User: What is the target, and where does the binder sit?

Model: It is a globin domain-containing protein from Mirini, a group of plant bugs. An antibody Fv covers a mostly helical site with both charged and hydrophobic patches. All structures and outcomes here come from computation, not from experiment.

User: The target sequence is: MTAIRRVSKKSFPAYRSLEDDEIKLIKKTWDLVKENDYRFIDILRHEMLCDLQMYELYFNPNKKADICVQELTEFKNHPKNVYSSLNSIVGDLENENVIVEQMIEIGKRHGRLGISRKHISFMTSNIYQAVECTIGPCMFDRLVEQSWDKFLTSFNDVVGVTAMKNNCKHGLC

The starting Fv is: VH: EVKLEESGGGLVQPGGSMKLSCAASGFEFNLQSMDWVRQSPEKGLEWVAEIRTFFRRYATNYAESVKGRFTISRDDSRSVVYLQMNNLKPEDTGIYYCTGKLDEYWGQGTTLTVSS VL: DIVLTQSPASLAVSLGQRATISCRASESIFNLVYDLLNWFQQKAGQPPKFLIYAASKLQSGVPARFSGSGSGTDFSLIIHPVEEDDTAVYFCQQDRKRSPTFGGGTKLEIK

Modelled complex:
């Protein structure tokens, strides 16, 4: 019923507005992640190592032979940065304009690194897996899954569309 | 308007094979998990299989009664879900529905009869 | 598997009155936030139609005379006032476990 929400919502066409029930489910399950944030960060780090080729452009854009990406401090800290960004976004899910601006900023940074939309989709899948593995399959029922699907699809699309619009080959803008 | 249209049902001998198709339109197909649910007089409504989205790496689950015999798959570019059914048994007889968005969307169903 | 037991198997109700259909789950279907019990209506020759999710929440486009209640293991679908068009079989479904299960159905007839 909230006419106020409709008036304030001309933020980004790719973002799919969440229903109140969906927001509640995402926040409640994220609370479980926050209770064990070390586990979420470790799982995401492991997934990044398994997909290391996908992260080479992130951390070694000039393809220098003397850089071992998995040993870089910024690679090791990246899961904490992802957690921090998600924590901020989930905390403000009711404020669509605020979270969409955060997603746009993430997209601009990825675009400047020349990161493709397909690459962003793999990163989104890693986040998804880390949430499910952290809270466990028993808490990740189909209704919870659908709510996270909608949210993370919007995240992926806003970040991906923005990255494409701001793409800089080899980081040279 | 959401539409799910199943096809491919018919009469088949025990031990035979059949492939069902479900054409989808009117919603963001690639963003929804898709399922098959069957109905028979003897067993009522039974969930059969699910296939998830790209973000879940198209992971699948099956009812125990069909595991190893049935394979669900999808083609996001054509908005179609498939159910390959092998080694069919008389107890597989029923109306097969394609469903989406946690069983919010239903097709009209296609009838499979497994009989000698 | 979570077993759902519906009662009664068949129910005849006068036009304008209240129909109550019960569904009992073999174990709790609460997921921290909601009881994951859904209700479906199936008219003859048609696929099931989604009515209620999360025990009590009406699907978009479902008339307000349909309501759901209950928690934990004991749930009810309530139709008040009953109309001629409500003649159908009604099914509950649990969605707490990834192998969703359905109740056996309750046939509602209008006298």
């Amino acid at each position: 019923m909230t006419a106020i929400r409709r008036v304030s919502k001309k933020s980004f066409p790719a973002y799919r507005s969440l229903e109140d029930d969906e927001i509640k489910l995402i926040k409640k399950t994220w609370d479980l992640v926050k209770e064990n944030d070390y586990r979420f960060i470790d799982i995401l780090r492991h997934e990044m190592l398994c997909d290391l080729q996908m992260y080479e452009l992130y951390f070694n854009p000039n393809k220098k032979a003397d850089i071992c990406v998995q040993e870089l401090t910024e690679f090791k800290n990246h899961p904490k940065n992802v957690y921090s960004s998600l924590n901020s976004i989930v905390g403000d899910l009711e404020n669509e304009n605020v979270i969409v601006e955060q997603m746009i900023e993430i997209g601009k940074r990825h675009g400047r690194l020349g990161i493709s939309r397909k690459h962003i989709s793999f990163m989104t899948s890693n986040i998804y897996q880390a949430v499910e593995c952290t809270i466990g399959p028993c808490m990740f029922d189909r209704l919870v899954e659908q709510s996270w699907d909608k949210f993370l699809t919007s995240f992926n699309d806003v970040v991906g569309v923005t990255a494409m619009k701001n793409n800089c080959k080899h980081g040279l803008c | 308007e959401v539409k799910l249209e199943e096809s491919g049902g018919g009469l088949v001998q025990p031990g035979g094979s059949m492939k069902l198709s479900c054409a989808a339109s009117g919603f963001e197909f690639n963003l929804q998990s898709m399922d098959w649910v069957r109905q028979s007089p003897e067993k009522g409504l039974e969930w059969v299989a699910e296939i998830r989205t790209f973000f879940r790496r198209y992971a699948t689950n099956y009812a125990e009664s069909v595991k190893g015999r049935f394979t669900i798959s999808r083609d996001d570019s054509r908005s179609v879900v498939y159910l390959q059914m092998n080694n069919l048994k008389p107890e597989d007889t029923g109306i097969y529905y394609c469903t989406g968005k946690l069983d919010e969307y239903w097709g009209q169903g296609t009838t499979l009869t497994v009989s000698s | 598997d979570i077993v759902l037991t519906q009662s009664p198997a068949s129910l005849a109700v006068s036009l304008g009155q209240r129909a109550t259909i019960s569904c009992r789950a073999s174990e709790s279907i609460f997921n921290l936030v909601y009881d994951l019990l859904n209700w479906f209506q199936q008219k003859a020759g048609q696929p099931p139609k989604f009515l209620i999710y999360a025990a009590s929440k009406l699907q978009s486009g479902v008339p307000a005379r349909f309501s759901g209640s209950g928690s934990g293991t004991d749930f009810s679908l309530i139709i008040h006032p009953v109309e001629e068009d409500d003649t159908a079989v009604y099914f509950c479904q649990q969605d707490r476990k990834r192998s969703p299960t359905f109740g056996g159905g309750t046939k509602l007839e209008i006298k």

How are residues labelled?

Model: H: and L: mark the heavy and light chains, each numbered sequentially rather than by an antibody scheme. Unprefixed residues belong to the target. Each step is built on and compared with the reference, the best design so far.

User: The first step pairs H:D35N with H:R52Y. H:Asp35 in CDR-H1 forms a salt bridge with Arg142, and H:Arg52 in CDR-H2 forms one with Glu145. How would you describe the predicted impact on binding?

Model: Negative, most likely. Both neutral replacements only graze their partners. Losing two charge pairs probably explains the drop, though their shares can't be separated.

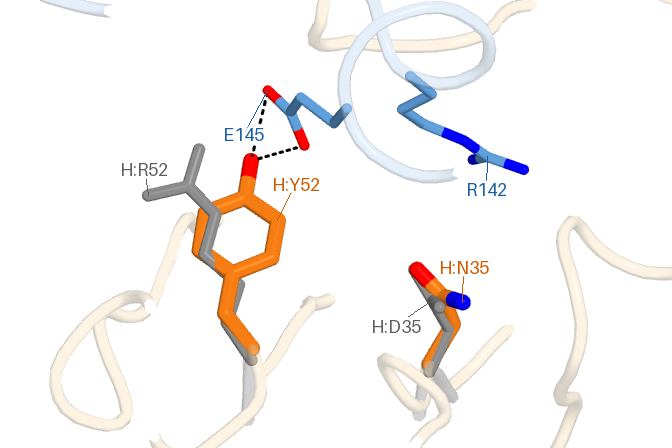
H:R52Y and H:D35N beside Arg142 and Glu145, with old side chains gray, new ones orange and target residues blue. Throughout, dashed lines are the polar contacts of just the one model drawn; only those that persist from model to model count as bonds in the text.

User: Next are H:D35I, at that Arg142 bridge, and L:R96E in CDR-L3, where the arginine hydrogen-bonds to the Cys138 backbone. Claim: variant and reference are predicted to bind about equally. True or false?

Model: True, about equally, so the reference stays. H:Ile35 packs against Arg142, while L:Glu96 finds no stable partner. New contacts, including a bridge from H:Arg52 to Glu132, may offset the losses.

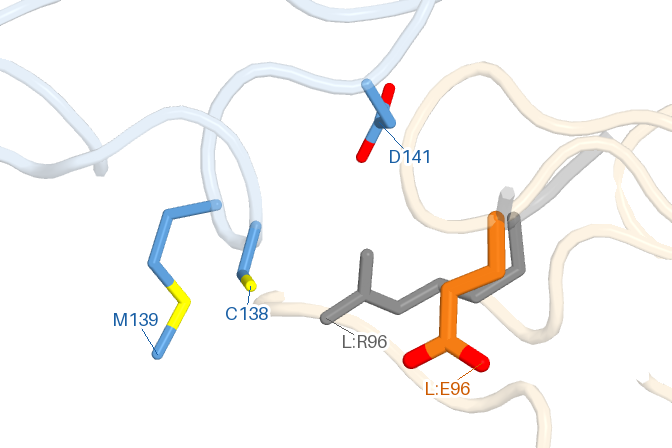
L:R96E with Cys138, Met139 and Asp141.

User: Take L:Y34W with L:R96F. L:Tyr34 in CDR-L1 hydrogen-bonds to Asp21 and rests against it and Leu25; L:Arg96 holds the Cys138 backbone. Does this sacrifice predicted binding strength?

Model: Yes, in the model it does. Tryptophan adds contact with Leu143 but loses the hydrogen bond, and phenylalanine hardly reaches Cys138. Since the previous step tolerates losing L:Arg96, the missing tyrosine hydroxyl is a plausible, unproven cause.

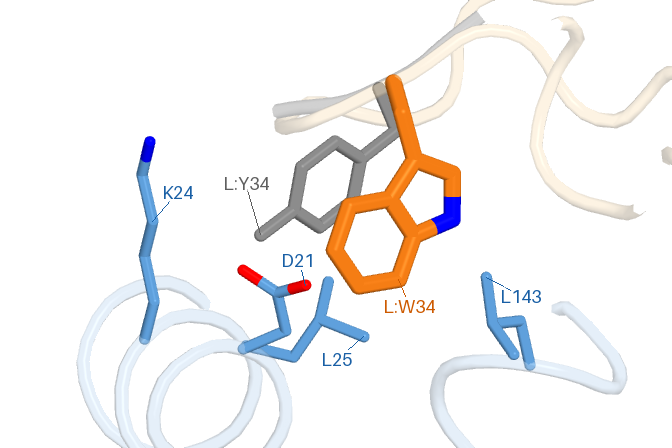
L:Y34W with Asp21, Lys24, Leu25 and Leu143.

User: Now L:L32M with L:D95G. L:Leu32 in CDR-L1 lies against the target's Leu32 and Met139, and L:Asp95 in CDR-L3 bridges to Arg142. Is the variant a weaker or stronger partner?

Model: Stronger, the prediction says, and it becomes the reference. Methionine keeps both hydrophobic contacts, while glycine just brushes Asp141. Arg142 also loses its bridge to H:Asp103 but gains one to H:Glu50, and H:Arg52 reaches Glu132. Removing the aspartate may let these charges pair more favorably, but neither swap is tested alone.

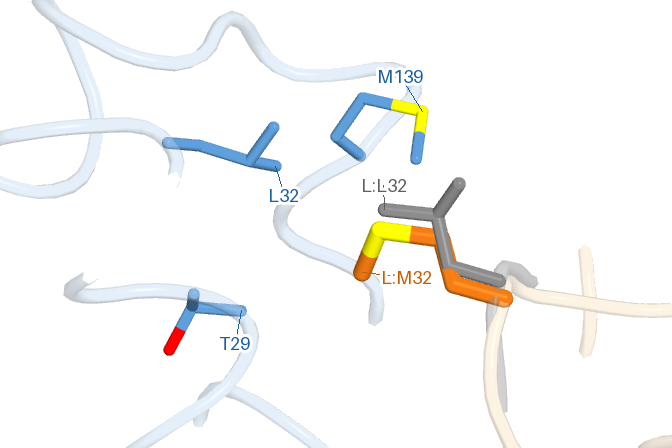
L:L32M with the target's Thr29, Leu32 and Met139.

User: H:Phe54 in CDR-H2 only skims Ser121. Does predicted binding survive H:F54H intact?

Model: Yes, intact, and the reference is unchanged. Histidine makes no lasting contact, and the phenylalanine probably had little to lose.

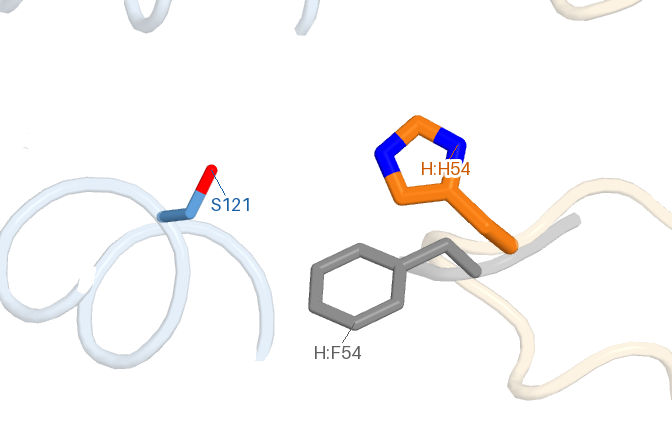
H:F54H with Ser121.

User: Its neighbor H:Phe55 packs against Ser121, Thr124, Tyr128 and Asn156, with a backbone hydrogen bond to Ser125. Quick question: does H:F55L improve predicted binding?

Model: Yes, it goes up, making this the reference. Leucine trades Ser121 for Leu152 and Thr153 and keeps the rest, while H:Phe54 settles against Ser121. A branched aliphatic side chain seems to fit this helical surface better than a flat ring.

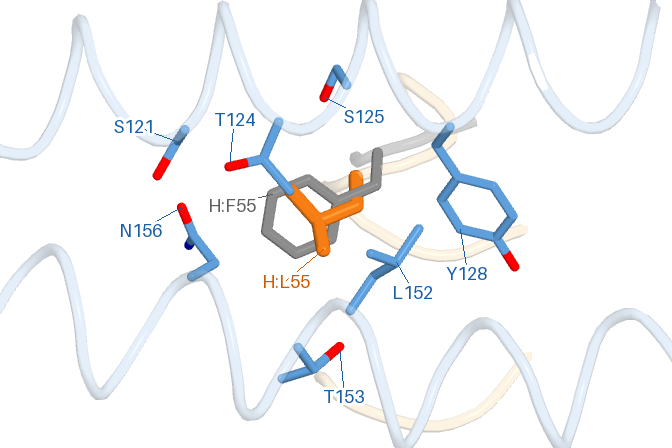
H:F55L with Ser121, Thr124, Ser125, Tyr128, Leu152, Thr153 and Asn156.

User: H:L55A replaces that leucine, and comes with L:V33L in CDR-L1, where valine touches Lys24, Leu25 and Lys28. What is the predicted impact?

Model: Strongly negative, most likely. Alanine keeps only Tyr128 and the backbone bond, whereas L:Leu33 retains all of valine's partners. That points to lost hydrophobic packing at H:55, without clearing the light-chain swap.

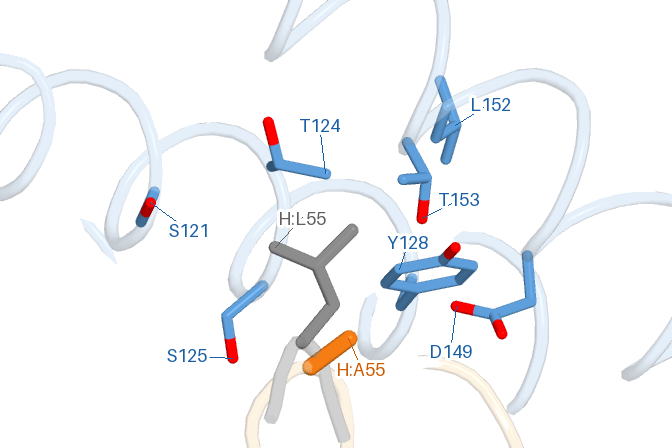
H:L55A with nearby residues including Thr124, Tyr128, Leu152 and Thr153.

User: Consider H:R52D with H:F54W. H:Arg52 bridges to Glu132 and Glu145, and H:Phe54 leans on Ser121. Claim: variant and reference bind about equally in the model. True or false?

Model: False; the variant is predicted to bind far worse. Aspartate loses both bridges and puts negative charge beside Glu145. Tryptophan gains contacts with Thr124, Thr153 and Asn156, but H:Leu55 loses the latter two. Repulsion is the likely problem, perhaps compounded by crowding.

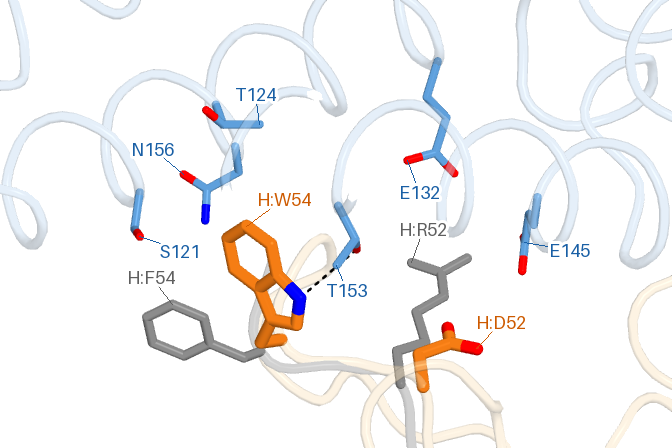
H:F54W and H:R52D with Ser121, Thr124, Glu132, Glu145, Thr153 and Asn156.

User: Next, H:R56V with L:R96L. H:Arg56 in CDR-H2 rests on Tyr128, hydrogen-bonds to Gln129 and bridges to Glu132 and Glu145; L:Arg96 bonds to the Cys138 backbone. Is predicted strength sacrificed?

Model: Yes, the computed loss is large. Valine retains only Tyr128, and leucine merely grazes Cys138 and Asp141. Leaving the two glutamates without H:Arg56 probably matters most, although the swaps come together.

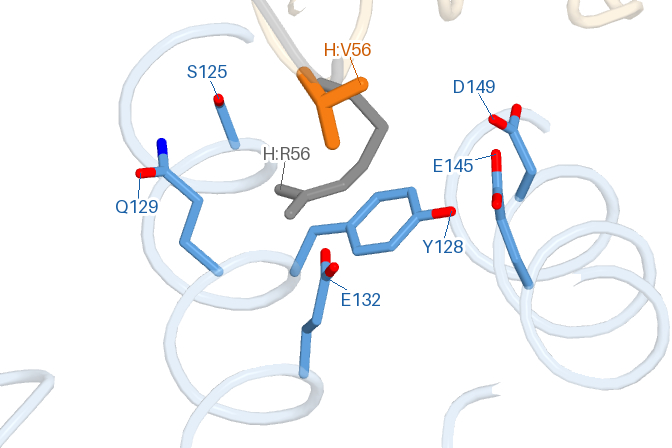
H:R56V with nearby residues including Tyr128, Gln129, Glu132 and Glu145.

User: What about H:R57V with L:R98K? H:Arg57 in CDR-H2 packs against Phe122 and hydrogen-bonds to Asn126. L:Arg98 in CDR-L3 bridges to Glu145 and lies against Arg142 despite their like charges. Weaker or stronger partner?

Model: Weaker, by prediction. Valine scarcely meets Ser125, and lysine has no persistent contact. Positive charge alone apparently doesn't hold the Glue145 bridge, though either swap could cause the drop.

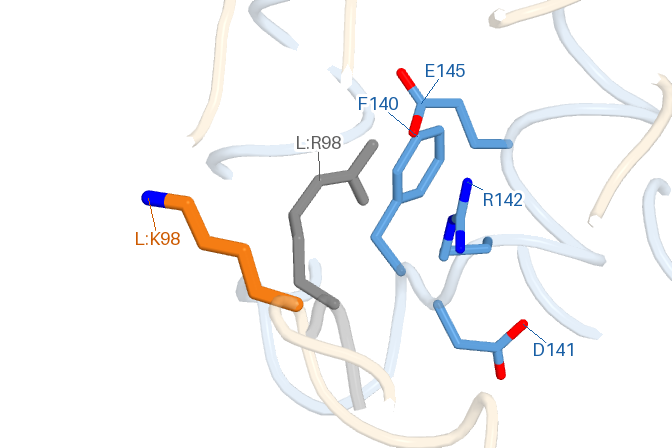
L:R98K with Phe140, Asp141, Arg142 and Glu145.

User: H:R57K with L:R98N replaces the same two arginines, one at Phe122 and Asn126, the other at Arg142 and Glu145. Does predicted binding survive intact?

Model: No, it weakens in the model. Both replacements make only glancing contacts. Arginine's long reach and flat, hydrogen-bonding tip may matter at either position or both.

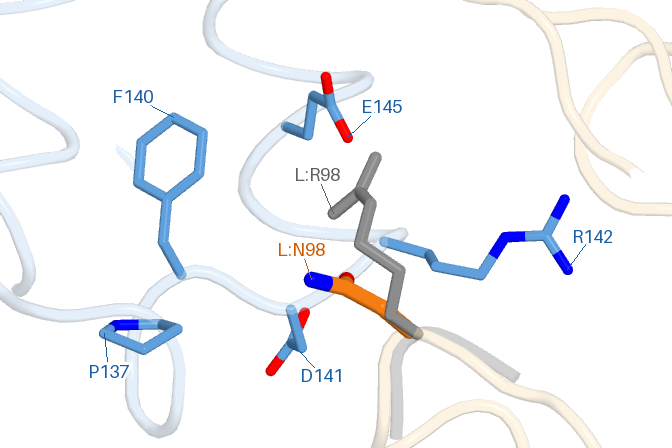
L:R98N with Pro137, Phe140, Asp141, Arg142 and Glu145.

User: Back to H:Asp35 and its bridge to Arg142: does H:D35K make for better predicted binding?

Model: No, it is expected to bind worse. Lysine puts positive charge near Arg142, and H:Glu50 loses its packing there. Because isoleucine is tolerated in an earlier pair, repulsion may matter more than the missing bridge.

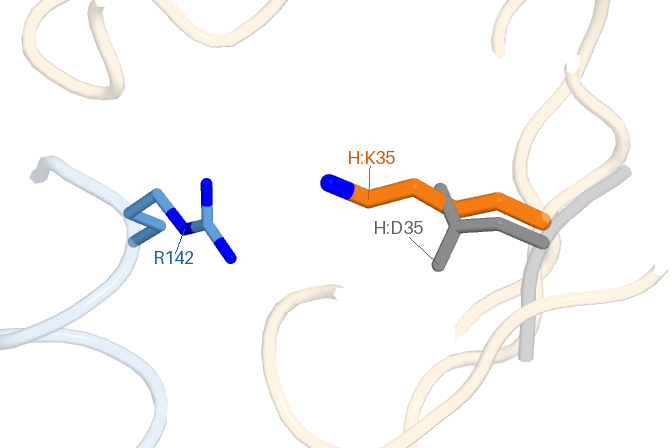
H:D35K with Arg142.

User: Now H:R56N with H:L102M. H:Arg56 engages Tyr128, Gln129, Glu132 and Glu145, while H:Leu102 in CDR-H3 touches Arg142, Leu143 and Gln146. How would you describe the predicted impact?

Model: Negative, most likely. Asparagine, like valine, keeps only Tyr128, and methionine loses Gln146. Both variants lacking H:Arg56 fall behind, suggesting its bridges matter, though neither isolates it.

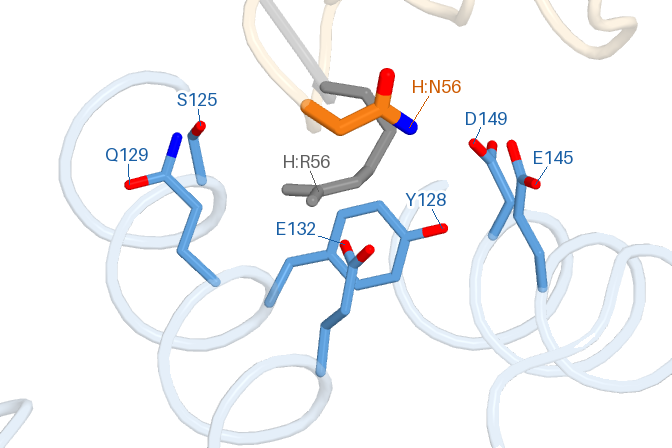
H:R56N with nearby residues including Tyr128, Gln129, Glu132 and Glu145.

User: L:R98E alone replaces the arginine that lies against Arg142 and bridges to Glu145. Claim: predicted binding is about equal to the reference's. True or false?

Model: False; it is computed to be worse. Glutamate might seem a match for Arg142, but it hardly touches it, and the Glu145 bridge disappears. As with lysine and asparagine, the replacement seems unable to reproduce arginine's contacts.

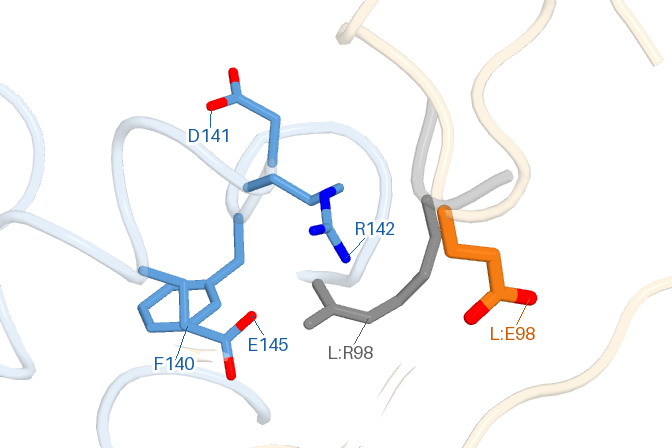
L:R98E with Phe140, Asp141, Arg142 and Glu145.

User: Take H:T53Q with L:P100L. H:Thr53 in CDR-H2 only brushes Asp149, and L:Pro100 in CDR-L3 only brushes Arg142. Does this sacrifice predicted strength?

Model: No, predicted strength improves, and this becomes the reference. Glutamine packs against Asp149 and hydrogen-bonds to Thr153, while leucine packs against Arg142. Longer side chains plausibly close gaps at both spots, so the credit stays with the pair.

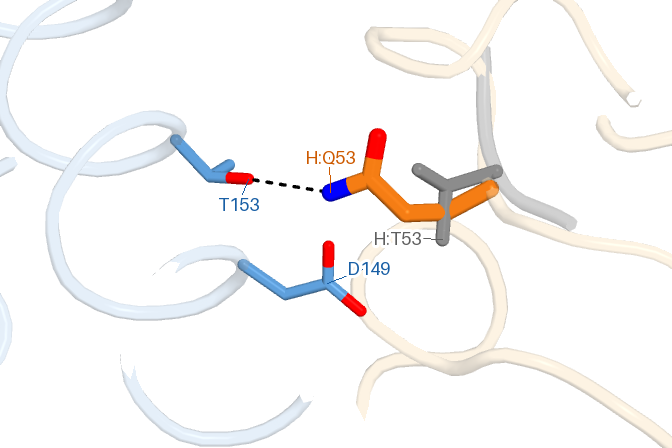
H:T53Q with Asp149 and Thr153.

User: Which design is best overall?

Model: That last one, carrying H:T53Q, H:F55L, L:L32M, L:D95G and L:P100L. It is predicted to bind far better than the start, with a confidently modelled interface.

Its sequence is: VH: EVKLEESGGGLVQPGGSMKLSCAASGFEFNLQSMDWVRQSPEKGLEWVAEIRQFLRRYATNYAESVKGRFTISRDDSRSVVYLQMNNLKPEDTGIYYCTGKLDEYWGQGTTLTVSS VL: DIVLTQSPASLAVSLGQRATISCRASESIFNMVYDLLNWFQQKAGQPPKFLIYAASKLQSGVPARFSGSGSGTDFSLIIHPVEEDDTAVYFCQQGRKRSLTFGGGTKLEIK

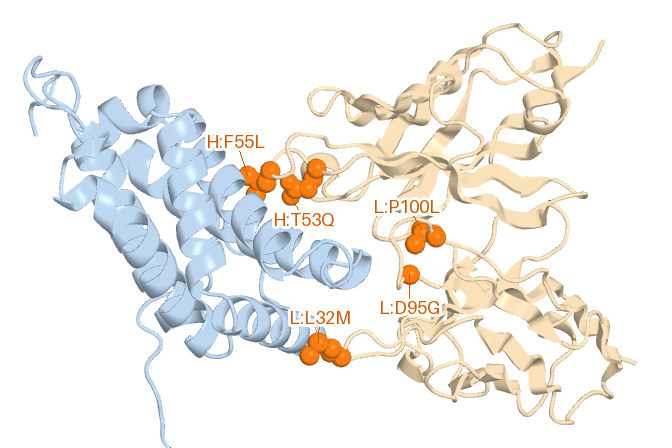
The final complex, with the target pale blue, the binder pale orange and side chains that differ from the start as orange spheres.

User: So what does this target want from a binder?

Model: The predictions favor arginines at H:52, H:56 and L:98 facing the acidic patch of Glu132 and Glu145, and probably at H:57 beside Phe122 and Asn126. At H:55 they favor leucine, packed among Thr124, Tyr128, Leu152 and Thr153.

Around Arg142, the best model combines acidic H:Asp35 and H:Glu50 with hydrophobic H:Leu102 and L:Leu100, though not every acid seems needed, since L:95 is glycine. H:Gln53 supplies a polar link to Thr153. On the light-chain side, L:Met32 and L:Val33 provide packing, and L:Tyr34 hydrogen-bonds to Asp21.

The predictions argue against positive charge at H:35 and glutamate at L:98. With less certainty, because these swaps come in pairs, they also disfavor negative charge at H:52, alanine at H:55, tryptophan at L:34 and short, neutral side chains at H:56.